# Minibinder recognition of an Activator of Hsp90 ATPase homologue 1/2-like protein

The surface covered by the binder consisted of several β-strands and neighbouring loops, with small, nonpolar side chains lying among charged ones. It belonged to an Activator of Hsp90 ATPase homologue 1/2-like C-terminal domain-containing protein, and the binder was a helical miniprotein of 94 residues. Nothing was measured in a laboratory: every structure and outcome was computed.

Target sequence: MEQGTIERDIHVNASPEVVFEVVSQPEHMREWWPDDARFESVAGAPGELVWRDADTGETKTVALAVVEVDPPKRFSFRWCFTEPDRSGQALFVTFDLMPSGGGTLIRMTETGFRELGWEVAVLEEQYRDHENGWNHYMPRLGEYVARLVATP

Starting binder sequence: SVEALIAWMRRFPDSLEARVQLIEYTAETREEAERLFDVFIEITKEQLEKNPDLIASPSMKRVIEGLERYLEVKGPLPKLAEFARRLAEARRRR

This is the structural model for those sequences.
Amino acid sequence: MEQGTIERDIHVNASPEVVFEVVSQPEHMREWWPDDARFESVAGAPGELVWRDADTGETKTVALAVVEVDPPKRFSFRWCFTEPDRSGQALFVTFDLMPSGGGTLIRMTETGFRELGWEVAVLEEQYRDHENGWNHYMPRLGEYVARLVATP
Amino acid sequence: SVEALIAWMRRFPDSLEARVQLIEYTAETREEAERLFDVFIEITKEQLEKNPDLIASPSMKRVIEGLERYLEVKGPLPKLAEFARRLAEARRRR
Repeated sequence: MEQGTIERDIHVNASPEVVFEVVSQPEHMREWWPDDARFESVAGAPGELVWRDADTGETKTVALAVVEVDPPKRFSFRWCFTEPDRSGQALFVTFDLMPSGGGTLIRMTETGFRELGWEVAVLEEQYRDHENGWNHYMPRLGEYVARLVATP
Repeated sequence: SVEALIAWMRRFPDSLEARVQLIEYTAETREEAERLFDVFIEITKEQLEKNPDLIASPSMKRVIEGLERYLEVKGPLPKLAEFARRLAEARRRR
């Protein structure tokens, strides 16, 4: 956690325009990441993401605020907002899409861990949890894009 | 913006949990917080009328906890404080 940033790159064989829709639109996002997503993909729009535990049926809901919508290059949002006494603190996720070899290089970054103001042990746990999550979901993003472009 | 959040709350009236967090993030003044929580109360009451079992849900538990935390840290908003007490009491009866 020394750097306070998570970065993950994947390459997909789809145009940046297709990938942009996949990372920015709730209906696509539900296919690779949260079980439900409710927001308009417009700068400044609030929203939520929902995950459901398949075994217990319990849900985890996270508030989201869309920051940048720059098709086909970038989609970003804030989420995981802190307690009231640290108002305005949140993690910041960016998807950067770069043309690469006839497809797209997708770079996900998440920043803001250091700014949350939590105890070091708590921050390290949250950072690791988010690393594990991205390690799980970034491959699913790639798989979904592959399925999407293979379907007539 | 306050107006964008009001529109979102009305468009997605069953998205209970995220509202408290988004109000905290969005409101810069007490007056803005009061405006947003007035809408929140209105919509939450409407949802509970449509589906009374929501009071017992894990989502409602987290809403109540979020409201109590907000009032403890940011200070009392009388209407919101009364609403939070009523939610907690109704939940205990279930």

Binder helix 1 and the following loop faced target R38, E40 and P46 to E48. Helix 2 ran past target T61, A63 and F81, while helix 5 met the target loop carrying P84 and D85. Each design was made from, and compared with, the best one so far, termed the reference.

## Helices 2 and 5 along the target strands

S59L replaced a serine in binder helix 5 that had no stable contact with the target. With this substitution, the predicted association seemed to hold, and the reference was unchanged. Leucine found no lasting partner either, which probably explains the indifference, although binder R62 gained a hydrogen bond to target T59.

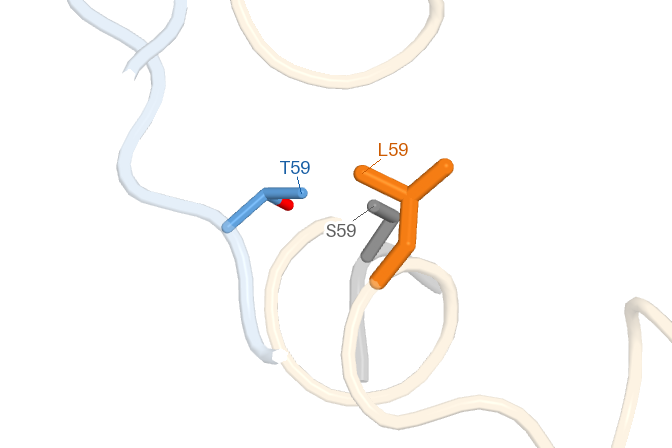
S59L near target T59, with the old side chain in gray, the new one in orange and target residues in blue. Throughout, dashed lines are the polar contacts of just the one model drawn; some don't hold up in repeat predictions, and the text doesn't count them.

Q21H and K74R were introduced together, where binder Q21 had rested against target A63 and binder K74 against target P84. According to the model, the pair likely enhanced binding, and this design became the reference. Histidine lay against target F81, while arginine only grazed P84. Contact between the two rings may have helped, but neither substitution could be credited separately.

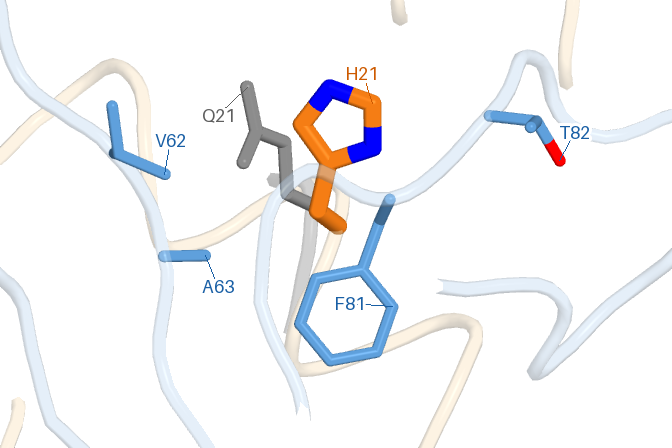
Q21H with target V62, A63, F81 and T82.

L22I altered a helix 2 leucine lying against target P46 and A63, and R74K restored the lysine near target P84. Relative to the reference, the combination was predicted to be severely detrimental to binding. The model could not place the binder reliably. Since the starting design had accommodated lysine, suspicion fell on isoleucine, whose branch near the backbone may have fitted poorly.

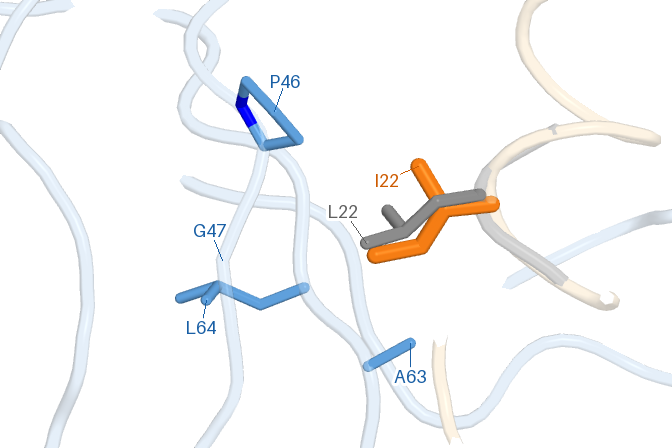
L22I with target P46, G47, A63 and L64.

R62P changed a helix 5 arginine that only brushed target T59. The prediction flagged a possible loss of affinity. Proline made no persistent target contact and, lacking a backbone amide hydrogen, may also have disturbed the helix.

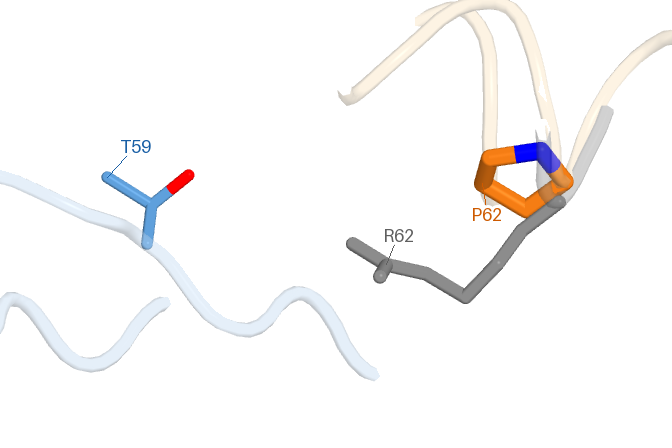
R62P beside target T59.

## The P46 patch and the P84 loop of the target

L5I and Y25E changed a binder leucine touching target P46 and a binder tyrosine touching target A65, R78 and F81. So modified, the binder was expected to be a far looser partner. No dependable bound arrangement emerged. Replacing a broad aromatic ring with a carboxylate plausibly removed useful packing, though the isoleucine may have contributed.

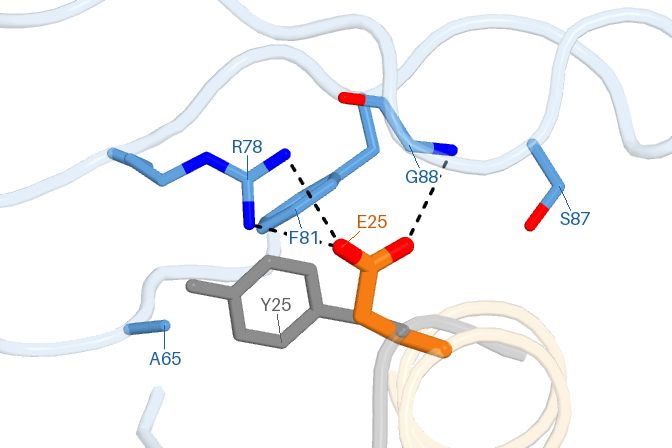
Y25E with target A65, R78, F81, S87 and G88.

L5F and R74Y placed aromatic rings where the binder had met target P46 and, marginally, target P84. With both present, the modelled association seemed to deteriorate sharply. The binder's position was uncertain, so crowding by either ring remained a conjecture.

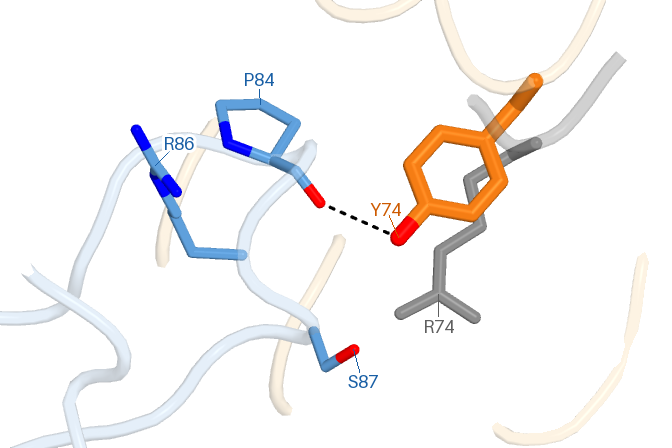
R74Y with target P84, R86 and S87.

W8S removed a helix 1 tryptophan that covered target P46, G47 and E48 and hydrogen-bonded to the backbone of target R38. The model indicated that this likely diminished binding greatly, and it offered no trustworthy complex. Serine was presumably too small either to cover the surface exposed by the glycine or to reach the backbone partner.

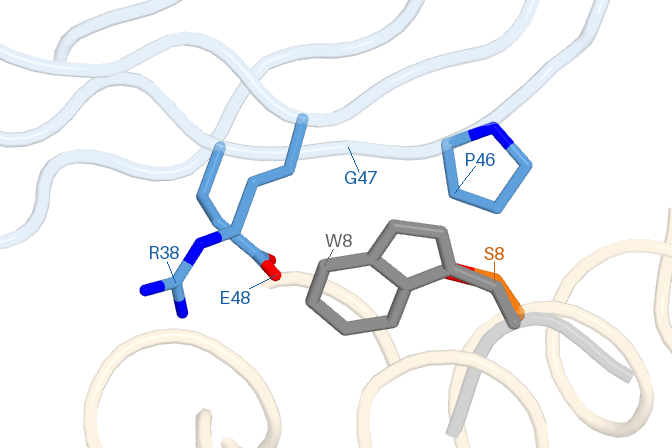
W8S with target R38, P46, G47 and E48.

E24D shortened a binder side chain resting on target P84, while V73L enlarged one resting on target P84 and D85. Compared with the reference, the pair was predicted to be neutral for binding and was not retained. Both new residues kept those contacts, although binder R69 lost its contact with P84. This loop apparently accepted modest size changes that preserved side-chain chemistry.

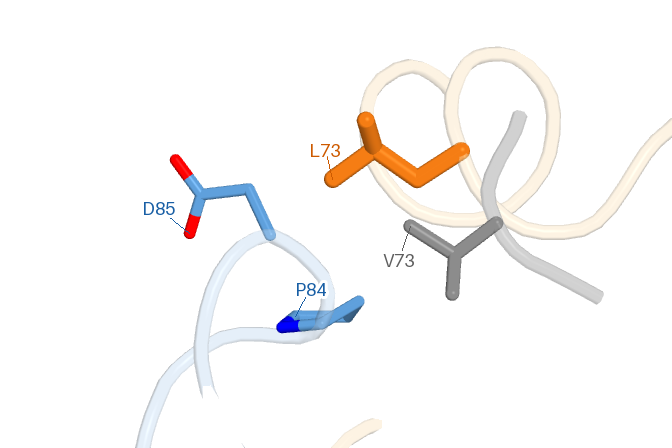
V73L with target P84 and D85.

S15W replaced a binder loop serine hydrogen-bonded to target E48, and Y70L a binder tyrosine at the fringe of target P84. The computed result pointed to a large loss of affinity. No convincing binding geometry was found. Tryptophan may have been too bulky for the serine's polar niche, but the leucine's part could not be separated.

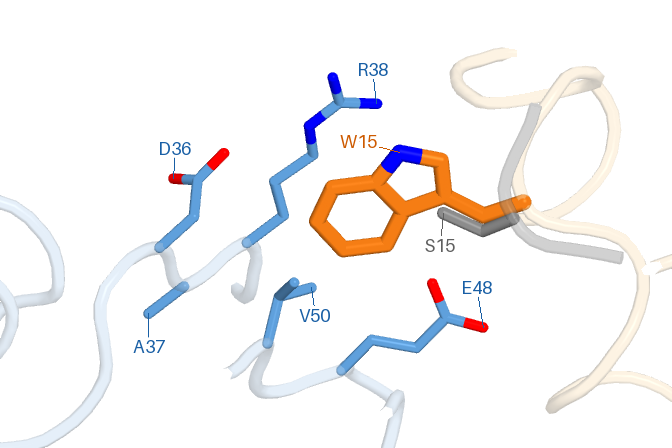
S15W with target D36, A37, R38, E48 and V50.

V73I and R74W changed adjacent binder residues, the valine lying on target P84 and D85 and the arginine just reaching P84. With these built in, the target was expected to find the binder a looser partner. Neither new side chain held a contact, and binder E24 and Y25 parted from target P84 and F81, respectively. Binder A18 gained contact with target E48, and binder H21 touched target T82 and hydrogen-bonded to its backbone. The rearrangement suggested that the added bulk had shifted the binder against the loop.

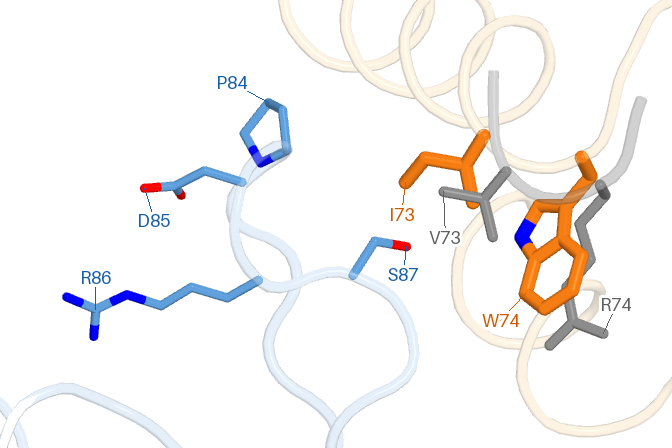
V73I and R74W with target P84, D85, R86 and S87.

## Around target R38 and E48

R19Q removed a positive charge from a helix 2 position with no regular target contact. With it, the predicted association seemed to improve, and the design became the reference. Glutamine also stayed clear of the target, while binder A18 gained contact with target E48 and binder H21 drew back from target F81. The effect was presumably indirect, and the contacts did not clearly explain it.

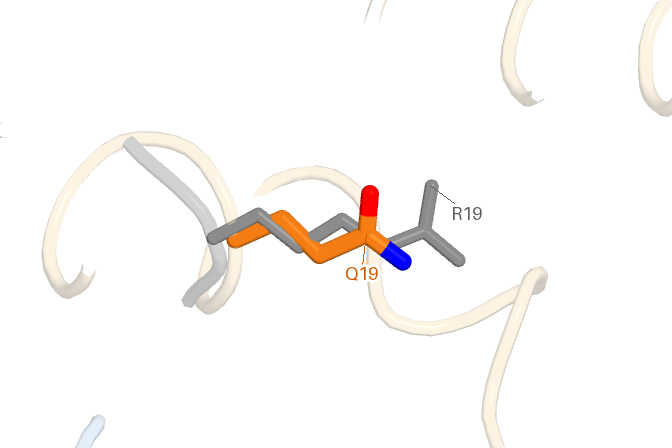
R19Q, with no target residue close enough to be drawn.

F12D and A18K introduced charges where binder F12 had leaned on target R38 and binder A18 on target E48 and A63. By the model's account, they likely weakened binding severely. No reliable complex formed in the prediction, despite opposite charges near both sites. Lysine may have lacked room in the alanine's place, or aspartate may have served poorly as a packing residue.

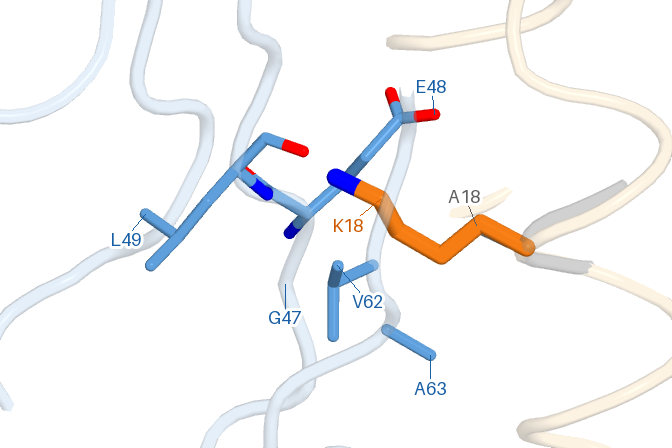
A18K, laid onto the earlier design's pose, with target G47, E48, L49, V62 and A63.

W8Y put a smaller aromatic in place of the binder tryptophan that spanned target P46 to E48 and bonded to the target R38 backbone. Against the reference, it was predicted to be strongly detrimental to binding. Tyrosine still covered P46 and G47, but hydrogen-bonded to E48 instead of R38, and binder A18 lost contact with E48. Taken with W8S, this suggested a need for both the breadth of the indole and its particular hydrogen bond.

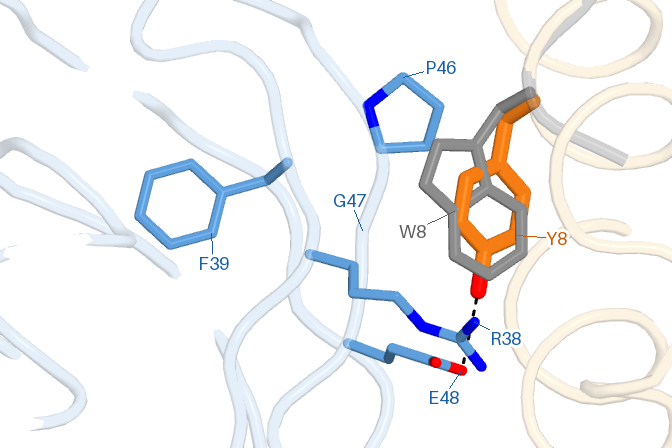
W8Y with target R38, F39, P46, G47 and E48.

F12A removed the binder ring lying on target R38, and R74K replaced an arginine that, in this reference, hydrogen-bonded to the target P84 backbone. The model flagged a possible large drop in affinity. Alanine made no sustained contact, and lysine touched P84 without the hydrogen bond. The salt bridge between binder R11 and target E40 disappeared, as did the contact between binder A18 and target E48, while binder P58 met target E58. Losses at either substituted site could have been responsible.

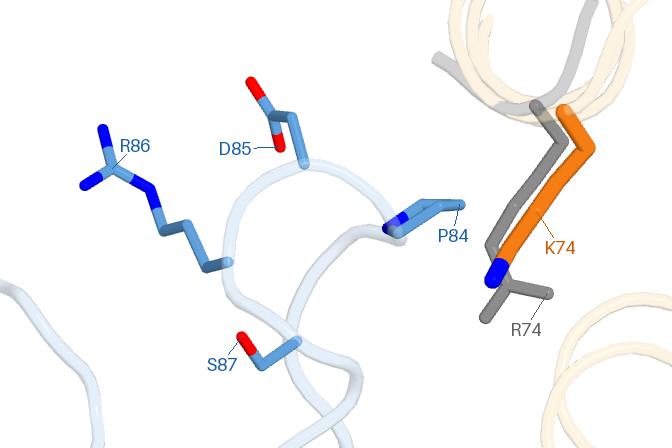
R74K with target P84, D85, R86 and S87.

F12T alone replaced the same binder phenylalanine beside target R38. The resulting binder was expected to be an essentially unchanged partner, and the reference stood. Threonine still lay against R38, although binder S15 lost its hydrogen bond to that residue. An aromatic ring thus seemed dispensable when a smaller side chain could maintain the contact.

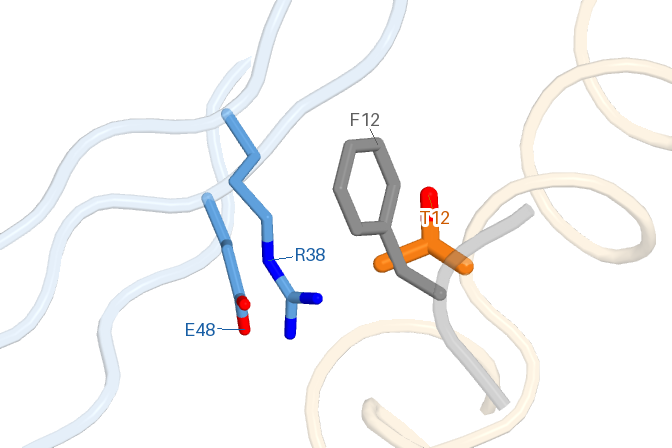
F12T with target R38 and E48.

## Target A63 and the flanking surfaces

L22A trimmed the binder leucine on target P46 and A63, while E24R reversed a binder charge beside target P84. With the two combined, the computed association seemed to deteriorate markedly. The model settled on no credible placement. Alanine may have left a gap in the nonpolar contact, and arginine may have been ill suited to the loop, but their shares were unresolved.

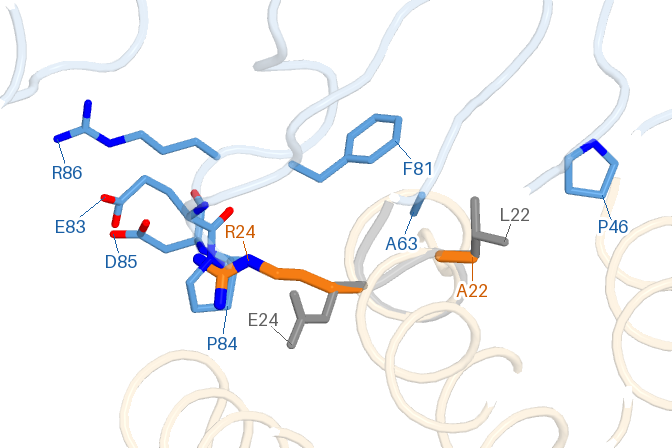
L22A and E24R, laid onto the earlier design's pose, with target P46, A63, F81 and E83 to R86.

H21Q restored glutamine where binder H21 now only skimmed target A63 and F81, and Y70F removed the hydroxyl from a binder tyrosine resting on target P84. From the model, the pair likely enhanced binding greatly, and it became the reference. Glutamine lay against A63 and hydrogen-bonded to the backbone of target T61 and A63. Binder E17 gained contact with T61, whereas F70 had no consistent target contact. An amide can both donate and accept hydrogen bonds, which suits exposed strand backbone. However, the starting design had also carried Q21, without these bonds, so any benefit probably depended on the surrounding substitutions.

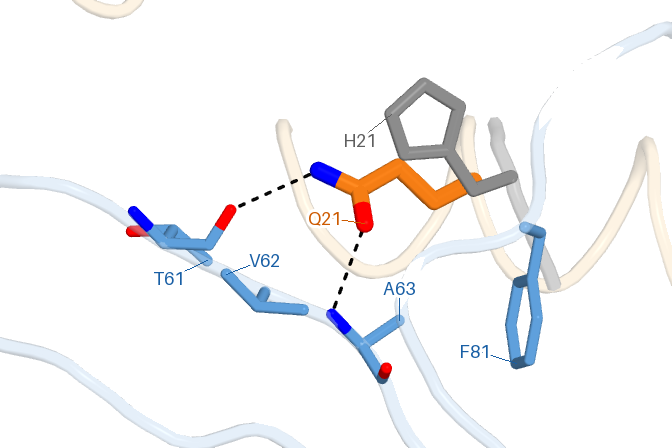
H21Q with target T61, V62, A63 and F81.

D14Y replaced a binder aspartate forming a salt bridge with target R38, and V73N the binder valine on target P84 and D85. Relative to the reference, they were predicted to be highly detrimental to binding. Tyrosine merely lay against R38, asparagine retained only P84, and binder R74 lost its hydrogen bond to the P84 backbone. The lost charge pairing and the poorer loop contact were both plausible causes.

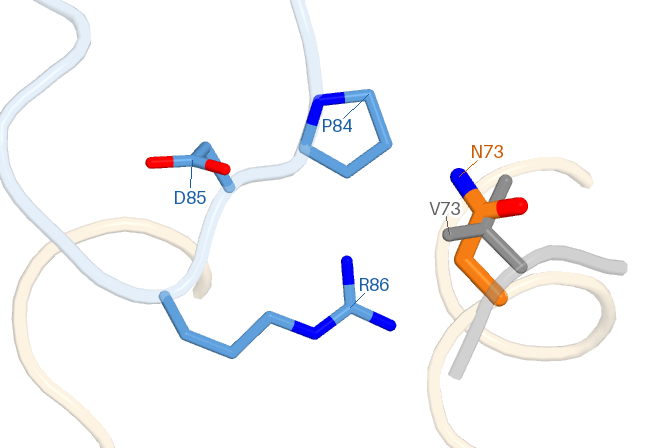
V73N with target P84, D85 and R86.

## What the target asks of a binder

The best design was the one produced by H21Q and Y70F. It differed from the start by R19Q, Y70F and K74R, and was predicted to bind far better, with a confidently modelled interface.

Final binder sequence: SVEALIAWMRRFPDSLEAQVQLIEYTAETREEAERLFDVFIEITKEQLEKNPDLIASPSMKRVIEGLERFLEVRGPLPKLAEFARRLAEARRRR

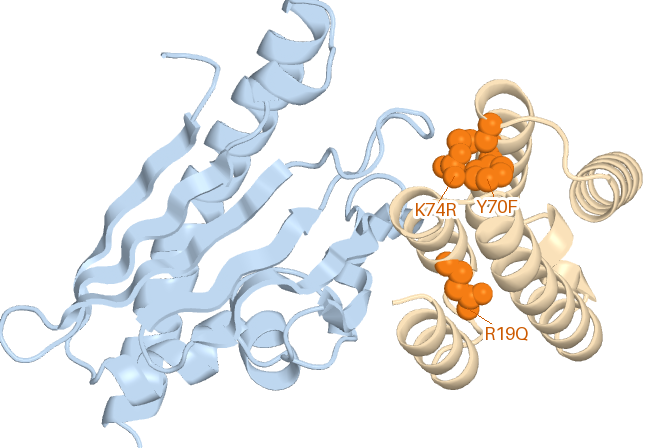
The final complex, with the target in pale blue, the binder in pale orange and side chains differing from the start as orange spheres.

The predictions most clearly favored tryptophan at binder position 8, covering target P46 to E48 and hydrogen-bonding to the backbone. They also favored retaining binder L5 and L22 on target P46, Y25 against target F81 and a small A18 beside target E48, although these were only changed in pairs.

Around this core, the favored design used binder D14 and S15 to engage target R38, R11 to pair with target E40, and Q21 and R62 to bond to strand backbone. Binder position 12 accepted phenylalanine or threonine. At the target P84 loop, the models preferred an acidic residue at binder position 24, valine or leucine at 73 and arginine at 74. Binder Q19 and F70 accompanied predicted gains without steady target contact.

The predictions argued against replacing binder W8 with serine or tyrosine, and against proline at binder position 62. Less certainly, because the substitutions were paired, they disfavored new charges at packing positions, loss of the salt bridge to target R38, and bulky aromatics at binder positions 5, 15 and 74.